The target is a MerR family transcriptional regulator from Actinocatenispora, possibly a single domain of it.

Target sequence: MTELLDIAEVARRSGVSASALRFYERKGLLEADARHGLRRAYRPEVLARLARIRAAQTAGFTLRQIAEILADRPADAALRRLLRDQATTIDAQIERLTEIRDGLRHATTCRHQPLSTCPHFLAAGTDAHR

Starting nanobody, numbered sequentially along the chain: QVQLQESGGGLVQAGGSLRLSCAASGRTDLIDSEGWYRQAPGKERELVATISDDGSTNYADSVRGRFTIARDNAKNTVYLQMNSLNPEDTAVYYCNARAMNSRTEIYEDYWGQGTQVTVSS

Predicted starting complex, target first:
């Protein structure tokens, strides 16, 4: 049974538009099955690869870095350091978003009117608490 | 996400030449194509030339054979060589980059501030 997908089916299943699929292919992140010549056809494994490309972009990597991450070879020390540094960057983002979320939750019970007078509402990086 | 800076404009005599430069910075890895547009006073902005990531070029009929677009990937810079200029080429020239937004996967257009080209008769 043939397991090849055309570009429209890949787009449907992945949620990645056909134009974005062609973009990733031009950037060297995807590869069509060479057996089909001029017609773009993909093995089903492309769906998992697209999910990984999207996750890596969400993590803040450039397309060149993503190509290195997804390359069919063992990660070297430089790549491992890149991944570790980005994870640290994400930790800082989580902390900041946690502060914002807590401030919003506070605001749902805060008695200040208007909310801009609340010393804890979206105040990170200001002298308001001070 | 992408910043563009034009240079190379100025005053030139009819029949002369100029070379415009557009340096790109930021997320240049997301650029799909780059190009030059121009806008003469009282007219709409019009396409002059484009170059795609794969090197394919396209030219407006009014400039074909006189203008050449080229990219230096090492410098993230696109050039427009303008030869055989005539007064009708007088306009503000804008660099454009079409880049994929990494979150939405929708193409967006980025523009430089523009550089004036004036061709005197």
């Amino acid at each position: 049974m043939t397991e090849l997908l055309d570009i429209a089916e890949v787009a449907r299943r992945s949620g990645v538009s056909a134009s974005a699929l062609r973009f990733y292919e031009r950037k060297g992140l995807l590869e069509a099955d060479a057996r089909h010549g001029l017609r773009r056809a993909y093995r089903p494994e492309v769906l998992a690869r697209l999910a990984r490309i999207r996750a890596a972009q969400t993590a803040g990597f450039t397309l060149r870095q993503i190509a290195e991450i997804l390359a069919d070879r063992p990660a070297d020390a430089a790549l491992r350091r890149l991944l570790r540094d980005q994870a640290t960057t994400i930790d800082a983002q989580i902390e900041r978003l946690t502060e914002i979320r807590d401030g919003l939750r506070h605001a749902t019970t805060c008695r200040h009117q208007p909310l801009s007078t609340c010393p804890h509402f979206l105040a990170a990086g200001t002298d308001a608490h001070r | 996400q992408v910043q563009l800076q034009e240079s190379g404009g100025g005053l030139v005599q009819a029949g002369g030449s100029l070379r415009l430069s557009c340096a790109a910075s930021g997320r240049t890895d997301l650029i799909d194509s780059e190009g030059w547009y121009r806008q003469a006073p009282g007219k709409e902005r019009e396409l002059v030339a484009t170059i795609s990531d794969d090197g394919s070029t396209n030219y407006a009929d009014s400039v074909r054979g006189r203008f050449t677009i080229a990219r230096d990937n090492a410098k993230n810079t696109v050039y427009l060589q303008m030869n055989s200029l005539n007064p009708e080429d007088t306009a503000v020239y804008y660099c454009n980059a079409r880049a994929m937004n990494s979150r939405t996967e929708i193409y967006e257009d980025y523009w430089g501030q523009g550089t004036q080209v004036t061709v005197s008769s």

All structures and outcomes described here are computational predictions, and no binding was measured.

The first round combines Arg27→His in CDR1 with Ser102→Gly in CDR3, and predicted affinity is far lower. The binder's Arg27 originally rests against target Thr62, while Ser102 only grazes target Gln57. The variant has no reliable pose, so neither the shorter histidine nor the more flexible glycine can be singled out. The starting design remains the baseline.

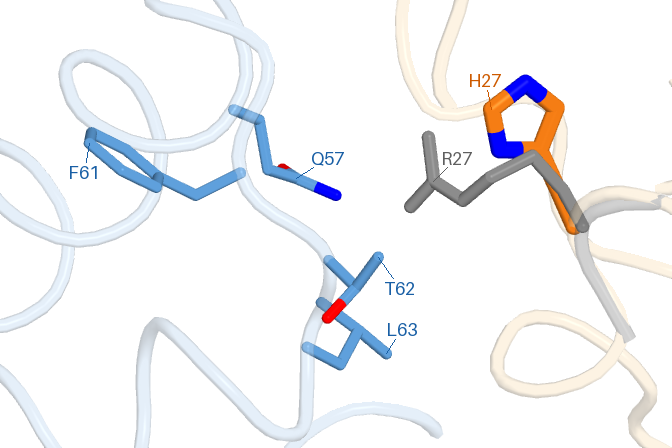
Arg27→His near target Phe61, Thr62 and Leu63, with the old side chain gray, the new one orange and target residues blue. In every panel, a dashed line is a polar contact in that particular model; the description keeps to bonds found in a majority of the models.

With Ser102→Glu and Glu105→Gln, both in CDR3, the nanobody is much less likely to bind, by the model. Glu105 normally hydrogen-bonds to target Tyr24 and forms a salt bridge with target Arg54. Glutamine keeps the length but lacks the charge, a plausible cost, although no dependable pose emerges and Glu102 may also contribute. Neither is kept.

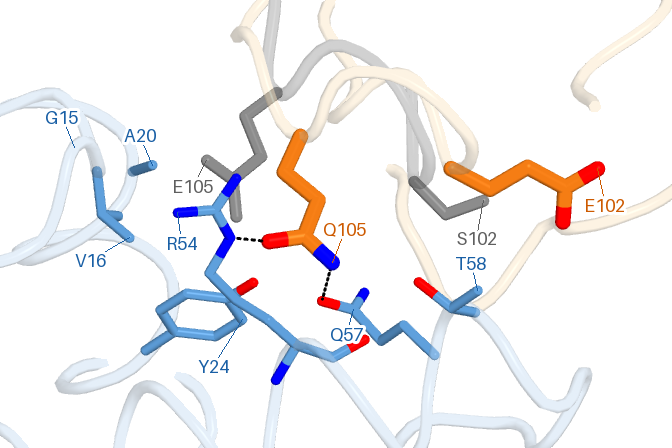
Glu105→Gln and Ser102→Glu with target Tyr24, Arg54 and Gln57.

Ile31→Leu in CDR1 and Ser102→Pro together give higher predicted affinity and form the new baseline. Leu31 preserves the backbone hydrogen bond to target Lys27, Pro102 meets target Gln57 as lightly as serine did, and the binder's Leu30 stops packing against target Phe23. These contacts do not explain the gain, though proline may usefully stiffen CDR3.

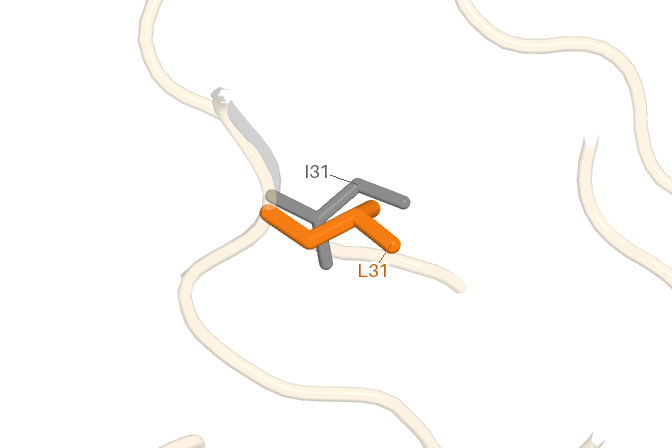
Ile31→Leu, with no target residue near enough to be drawn.

Round four introduces Asp32→Glu in CDR1 and Tyr107→Met in CDR3, and predicted affinity is higher. The longer Glu32 retains the contact with target Phe23 and the salt bridge to target Arg26, and now also packs against that arginine. Met107 gives up tyrosine's hydrogen bond to Arg26 but lies against target Ser19 as well as Phe23, while the binder's Met100 gains contact with target Tyr24. Fuller packing on this helix may explain the gain, and both substitutions are carried forward.

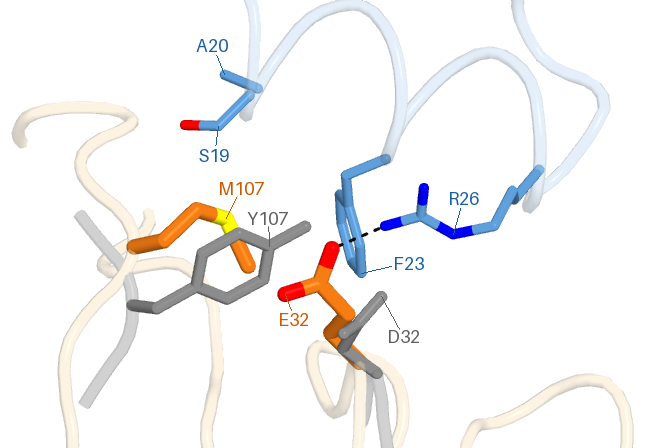
Tyr107→Met and Asp32→Glu with target Ser19, Ala20, Phe23 and Arg26.

Asp29→Glu and Glu32→Gln, both in CDR1, leave predicted affinity far lower. Asp29 packs on target Thr62 and hydrogen-bonds to the backbone of target Leu63, while its own backbone bonds to target Lys27. The longer Glu29 merely brushes these residues. Neutral Gln32 still meets target Phe23 but loses the salt bridge to target Arg26, and the binder's Met100 leaves target Ala20. Both length at 29 and charge at 32 may matter, and the baseline stands.

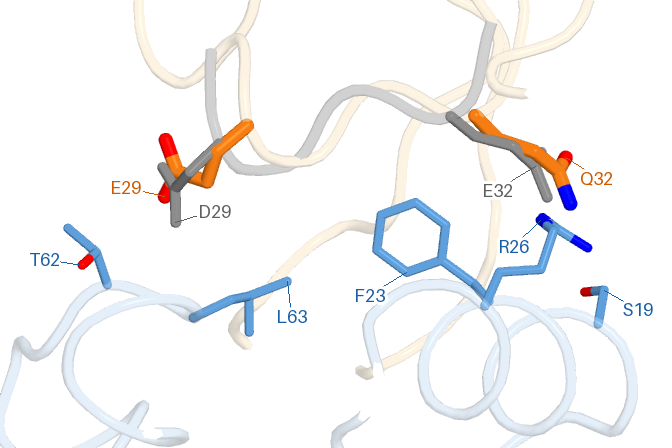
Asp29→Glu and Glu32→Gln with target Phe23, Arg26, Thr62 and Leu63.

By the model, Leu30→Val in CDR1 with Pro102→Leu makes binding much less likely. Leu30 sits against target Leu63, which the shorter valine hardly reaches. Leu102 gains packing on target Phe23, Tyr24 and Gln57, and the binder's Glu105 picks up target Val16 and Ser17. However, the binder's Glu32 no longer packs on Phe23 or Arg26, nor Met100 on Tyr24. The new contacts seem to come at the expense of established ones, and the pair is dropped.

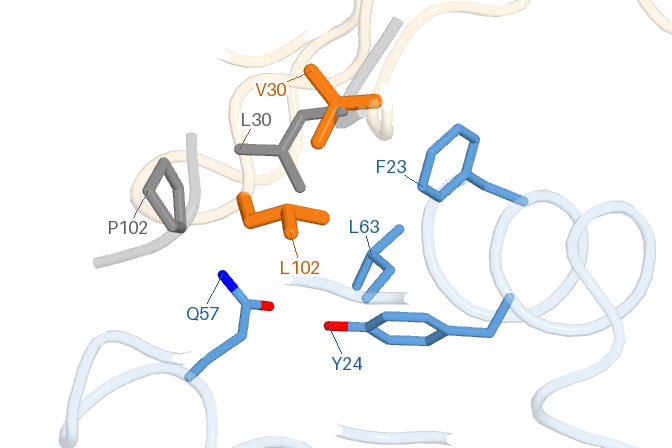
Pro102→Leu and Leu30→Val with target Phe23, Tyr24, Gln57 and Leu63.

Round seven pairs Asp29→Glu with Leu30→Phe. Predicted affinity is far lower, and the baseline is unchanged. The model cannot place this variant with confidence. Both original residues contact target Leu63, and their larger replacements may fit poorly beside that loop.

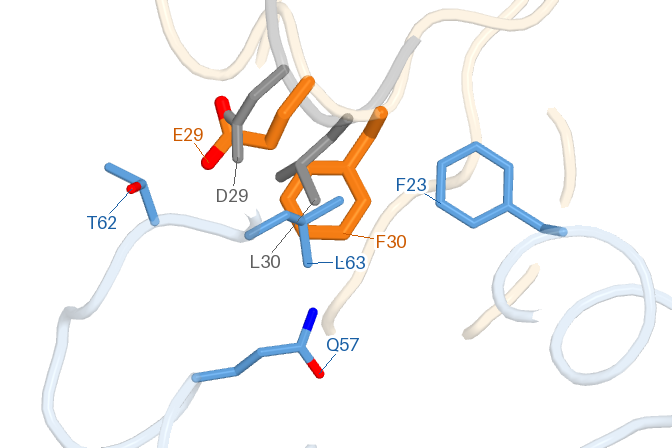
Asp29→Glu and Leu30→Phe with target Phe23, Thr62 and Leu63.

Pro102→Leu with Glu105→Asp also gives much lower predicted affinity and is set aside. Leu102 packs on target Tyr24 and Gln57. The shorter Asp105 keeps the salt bridge to target Arg54 but trades Tyr24 for target Ser17, so charge alone may not suffice. As in round six, the binder's Glu32 loses its packing on target Phe23 and Met100 loses Tyr24, suggesting that Leu102 disturbs the surrounding fit.

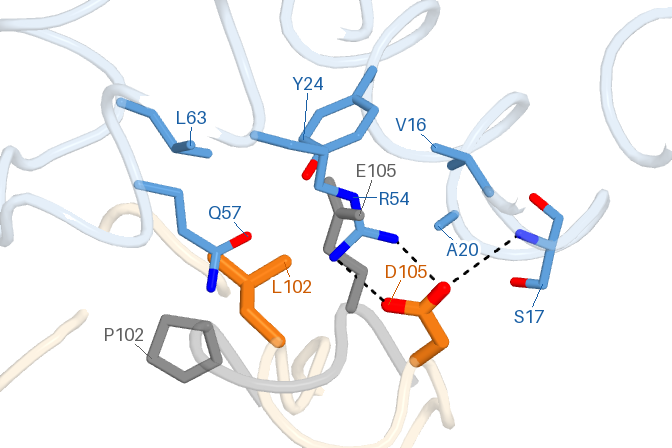
Glu105→Asp and Pro102→Leu with target Ser17, Tyr24, Arg54 and Gln57.

A variant carrying Glu32→Trp and, in CDR3, Met100→Thr is far less likely to bind, by the model. Tryptophan cannot form the salt bridge to target Arg26, and small, polar threonine is unlikely to cover target Ala20, Phe23 and Tyr24 as methionine does. No trustworthy pose is available to test either explanation, and the baseline holds.

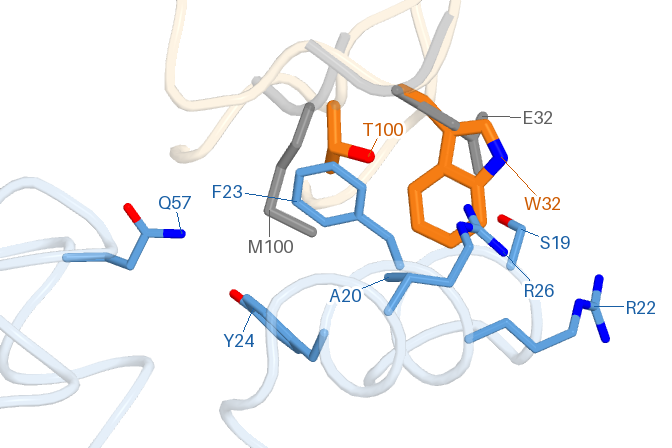
Glu32→Trp and Met100→Thr, overlaid on the earlier pose, with target Ala20, Phe23, Tyr24 and Arg26.

Predicted affinity is far lower for Leu30→Ile with Arg98→Asn in CDR3, and neither is retained. Isoleucine branches closer to the backbone than leucine and may meet target Leu63 less well. Arg98 only skims target Ser19, but removing its charge could have indirect effects. The pose is too uncertain to distinguish these possibilities.

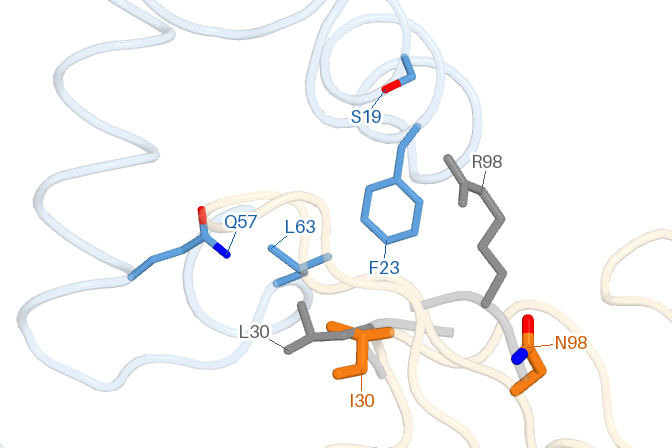
Leu30→Ile and Arg98→Asn with target Ser19, Phe23 and Leu63.

Round eleven tries Asp29→Met and Leu30→Tyr, and predicted affinity is again much lower. Methionine lacks the carboxylate suited to bonding with the backbone of target Leu63, and tyrosine puts a bulky ring where leucine fits. The variant finds no convincing pose and is discarded.

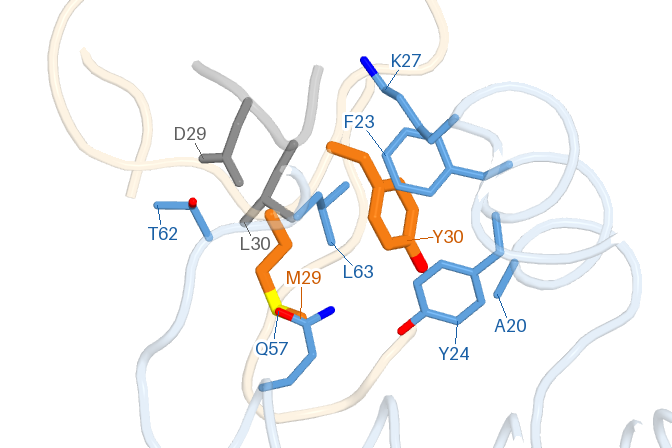
Leu30→Tyr and Asp29→Met, overlaid on the earlier pose, with target Phe23, Lys27, Thr62 and Leu63.

Leu30→Gly and Pro102→Lys make modelled binding much less likely, leaving the baseline in place. Glycine removes the side chain that meets target Leu63, and lysine puts a flexible, positive residue near target Gln57. Both could loosen their loops, but the placement is too unreliable to tell.

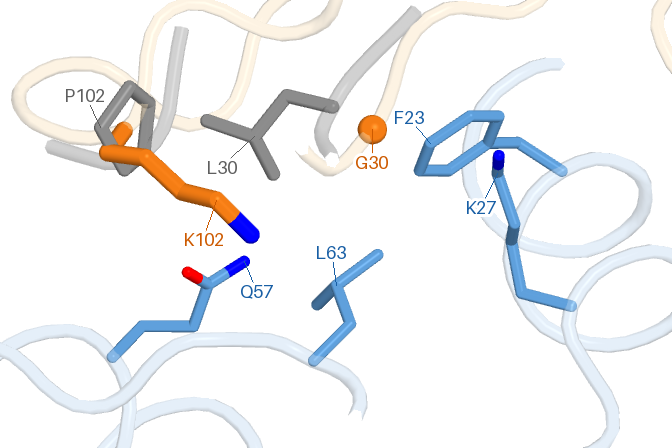
Leu30→Gly and Pro102→Lys, overlaid on the earlier pose, with target Phe23, Gln57 and Leu63.

For Leu30→Phe with Glu32→Ser, predicted affinity is far lower and no credible pose emerges. Serine has neither the charge nor the reach that glutamate offers target Arg26, and phenylalanine may be too bulky beside target Leu63. Both are rejected.

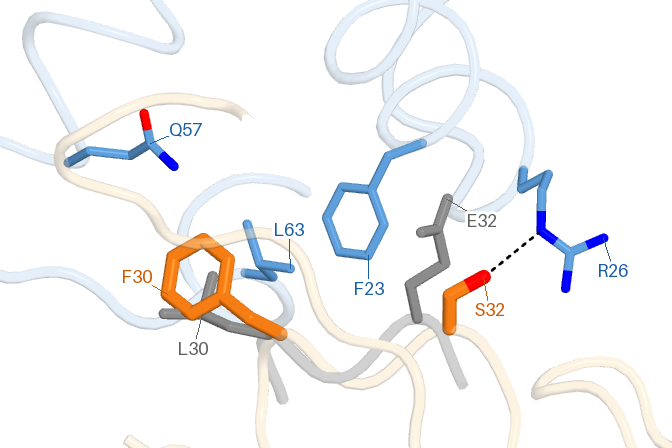
Leu30→Phe and Glu32→Ser with target Phe23, Arg26 and Leu63.

Asp29→Pro and Leu31→Ile give much lower predicted affinity and are not adopted. The pose is unresolved. Since the starting design accommodates Ile31, suspicion falls on Pro29, which constrains the loop and lacks a side chain able to hydrogen-bond to target Leu63.

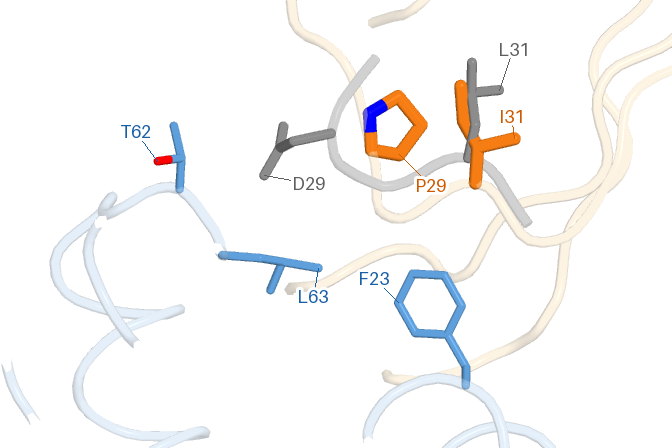
Asp29→Pro and Leu31→Ile, overlaid on the earlier pose, with target Phe23, Thr62 and Leu63.

With Arg98→Pro and Pro102→Ala, the model finds binding far less likely, and the baseline stays. The original residues make only glancing contact with target Ser19 and Gln57, respectively, which does little to explain the drop. Moving a proline may reshape CDR3, but there is no firm pose to confirm this.

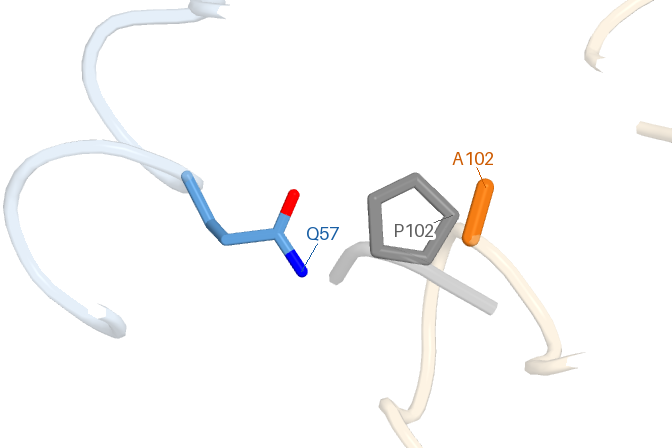
Pro102→Ala beside target Gln57.

Round sixteen combines Arg103→Ile and Met107→Phe in CDR3, and predicted affinity is higher. Arg103 has no stable target contact, and Ile103 just reaches target Thr58. Phe107 keeps target Ser19 and Phe23 and adds Ala20, suggesting that a nonpolar ring suits this helix face. Elsewhere, the binder's Asp53 gains packing on target Arg26 as Glu32 loses it, and Leu31 loses its backbone bond to target Lys27. The pair shares the credit and becomes the baseline.

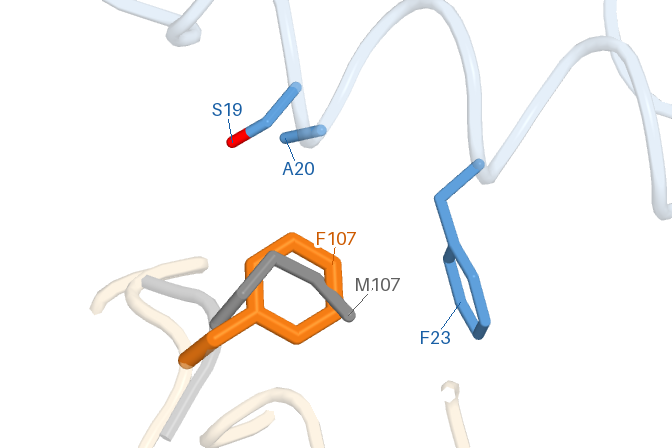
Met107→Phe with target Ser19, Ala20 and Phe23.

Leu31→Met with Met100→Ile gives lower predicted affinity and is not kept. Met31, like leucine, only brushes target Phe23 and Lys27, and Ile100 still covers target Ala20, Phe23 and Tyr24. The binder's Glu105 gains target Val16 but loses packing on target Arg54. This hints at a small shift in CDR3, though the contacts explain little.

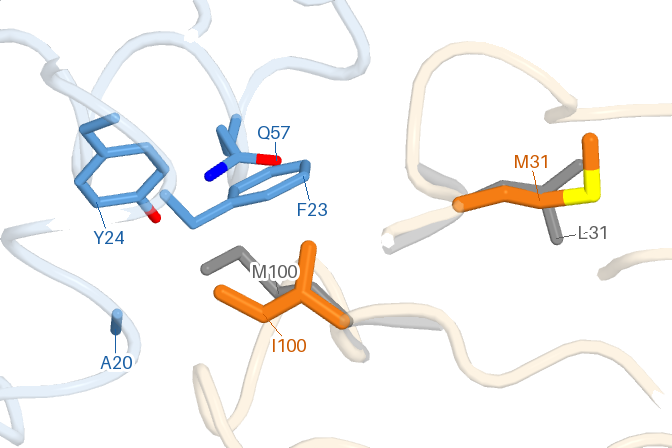
Met100→Ile and Leu31→Met with target Ala20, Phe23 and Tyr24.

The best design comes from round sixteen and carries Ile31→Leu, Asp32→Glu, Ser102→Pro, Arg103→Ile and Tyr107→Phe relative to the start. Its predicted affinity is far higher than that of the starting nanobody, and its interface is modelled with confidence.

Its sequence is: QVQLQESGGGLVQAGGSLRLSCAASGRTDLLESEGWYRQAPGKERELVATISDDGSTNYADSVRGRFTIARDNAKNTVYLQMNSLNPEDTAVYYCNARAMNPITEIFEDYWGQGTQVTVSS

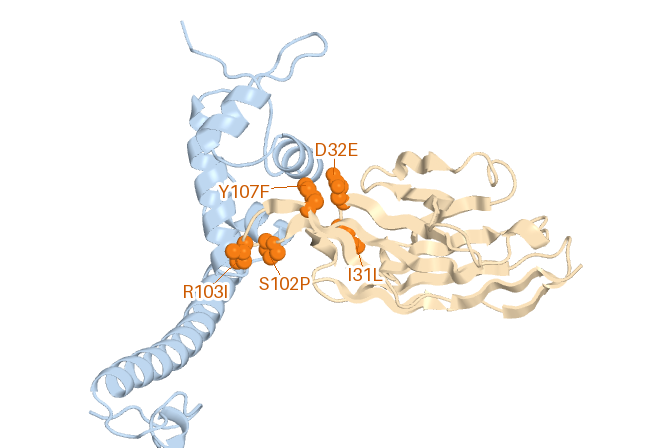
The final complex, with the target pale blue, the binder pale orange and side chains that differ from the start as orange spheres.

For this target, the predictions favor nonpolar packing flanked by acidic residues. The binder's Met100 and Phe107 cover the helical patch of target Ser19, Ala20, Phe23 and Tyr24. Target Arg26 pairs with the binder's Glu32 and CDR2 Asp53, while Glu105 has both the charge for target Arg54 and the reach for Tyr24. At the target's Phe61–Leu63 segment, the binder's Arg27 and short Asp29 hydrogen-bond to the backbone, and Leu30 supplies an aliphatic contact. Proline is favored at binder position 102, despite little direct contact.

The predictions argue against replacing Asp29 or Leu30, removing the charge at 32 or 105, shortening Glu105, putting β-branched residues at 100, or replacing Arg98 or Pro102. Because every substitution is tested with a partner, these preferences remain inferences from pairs.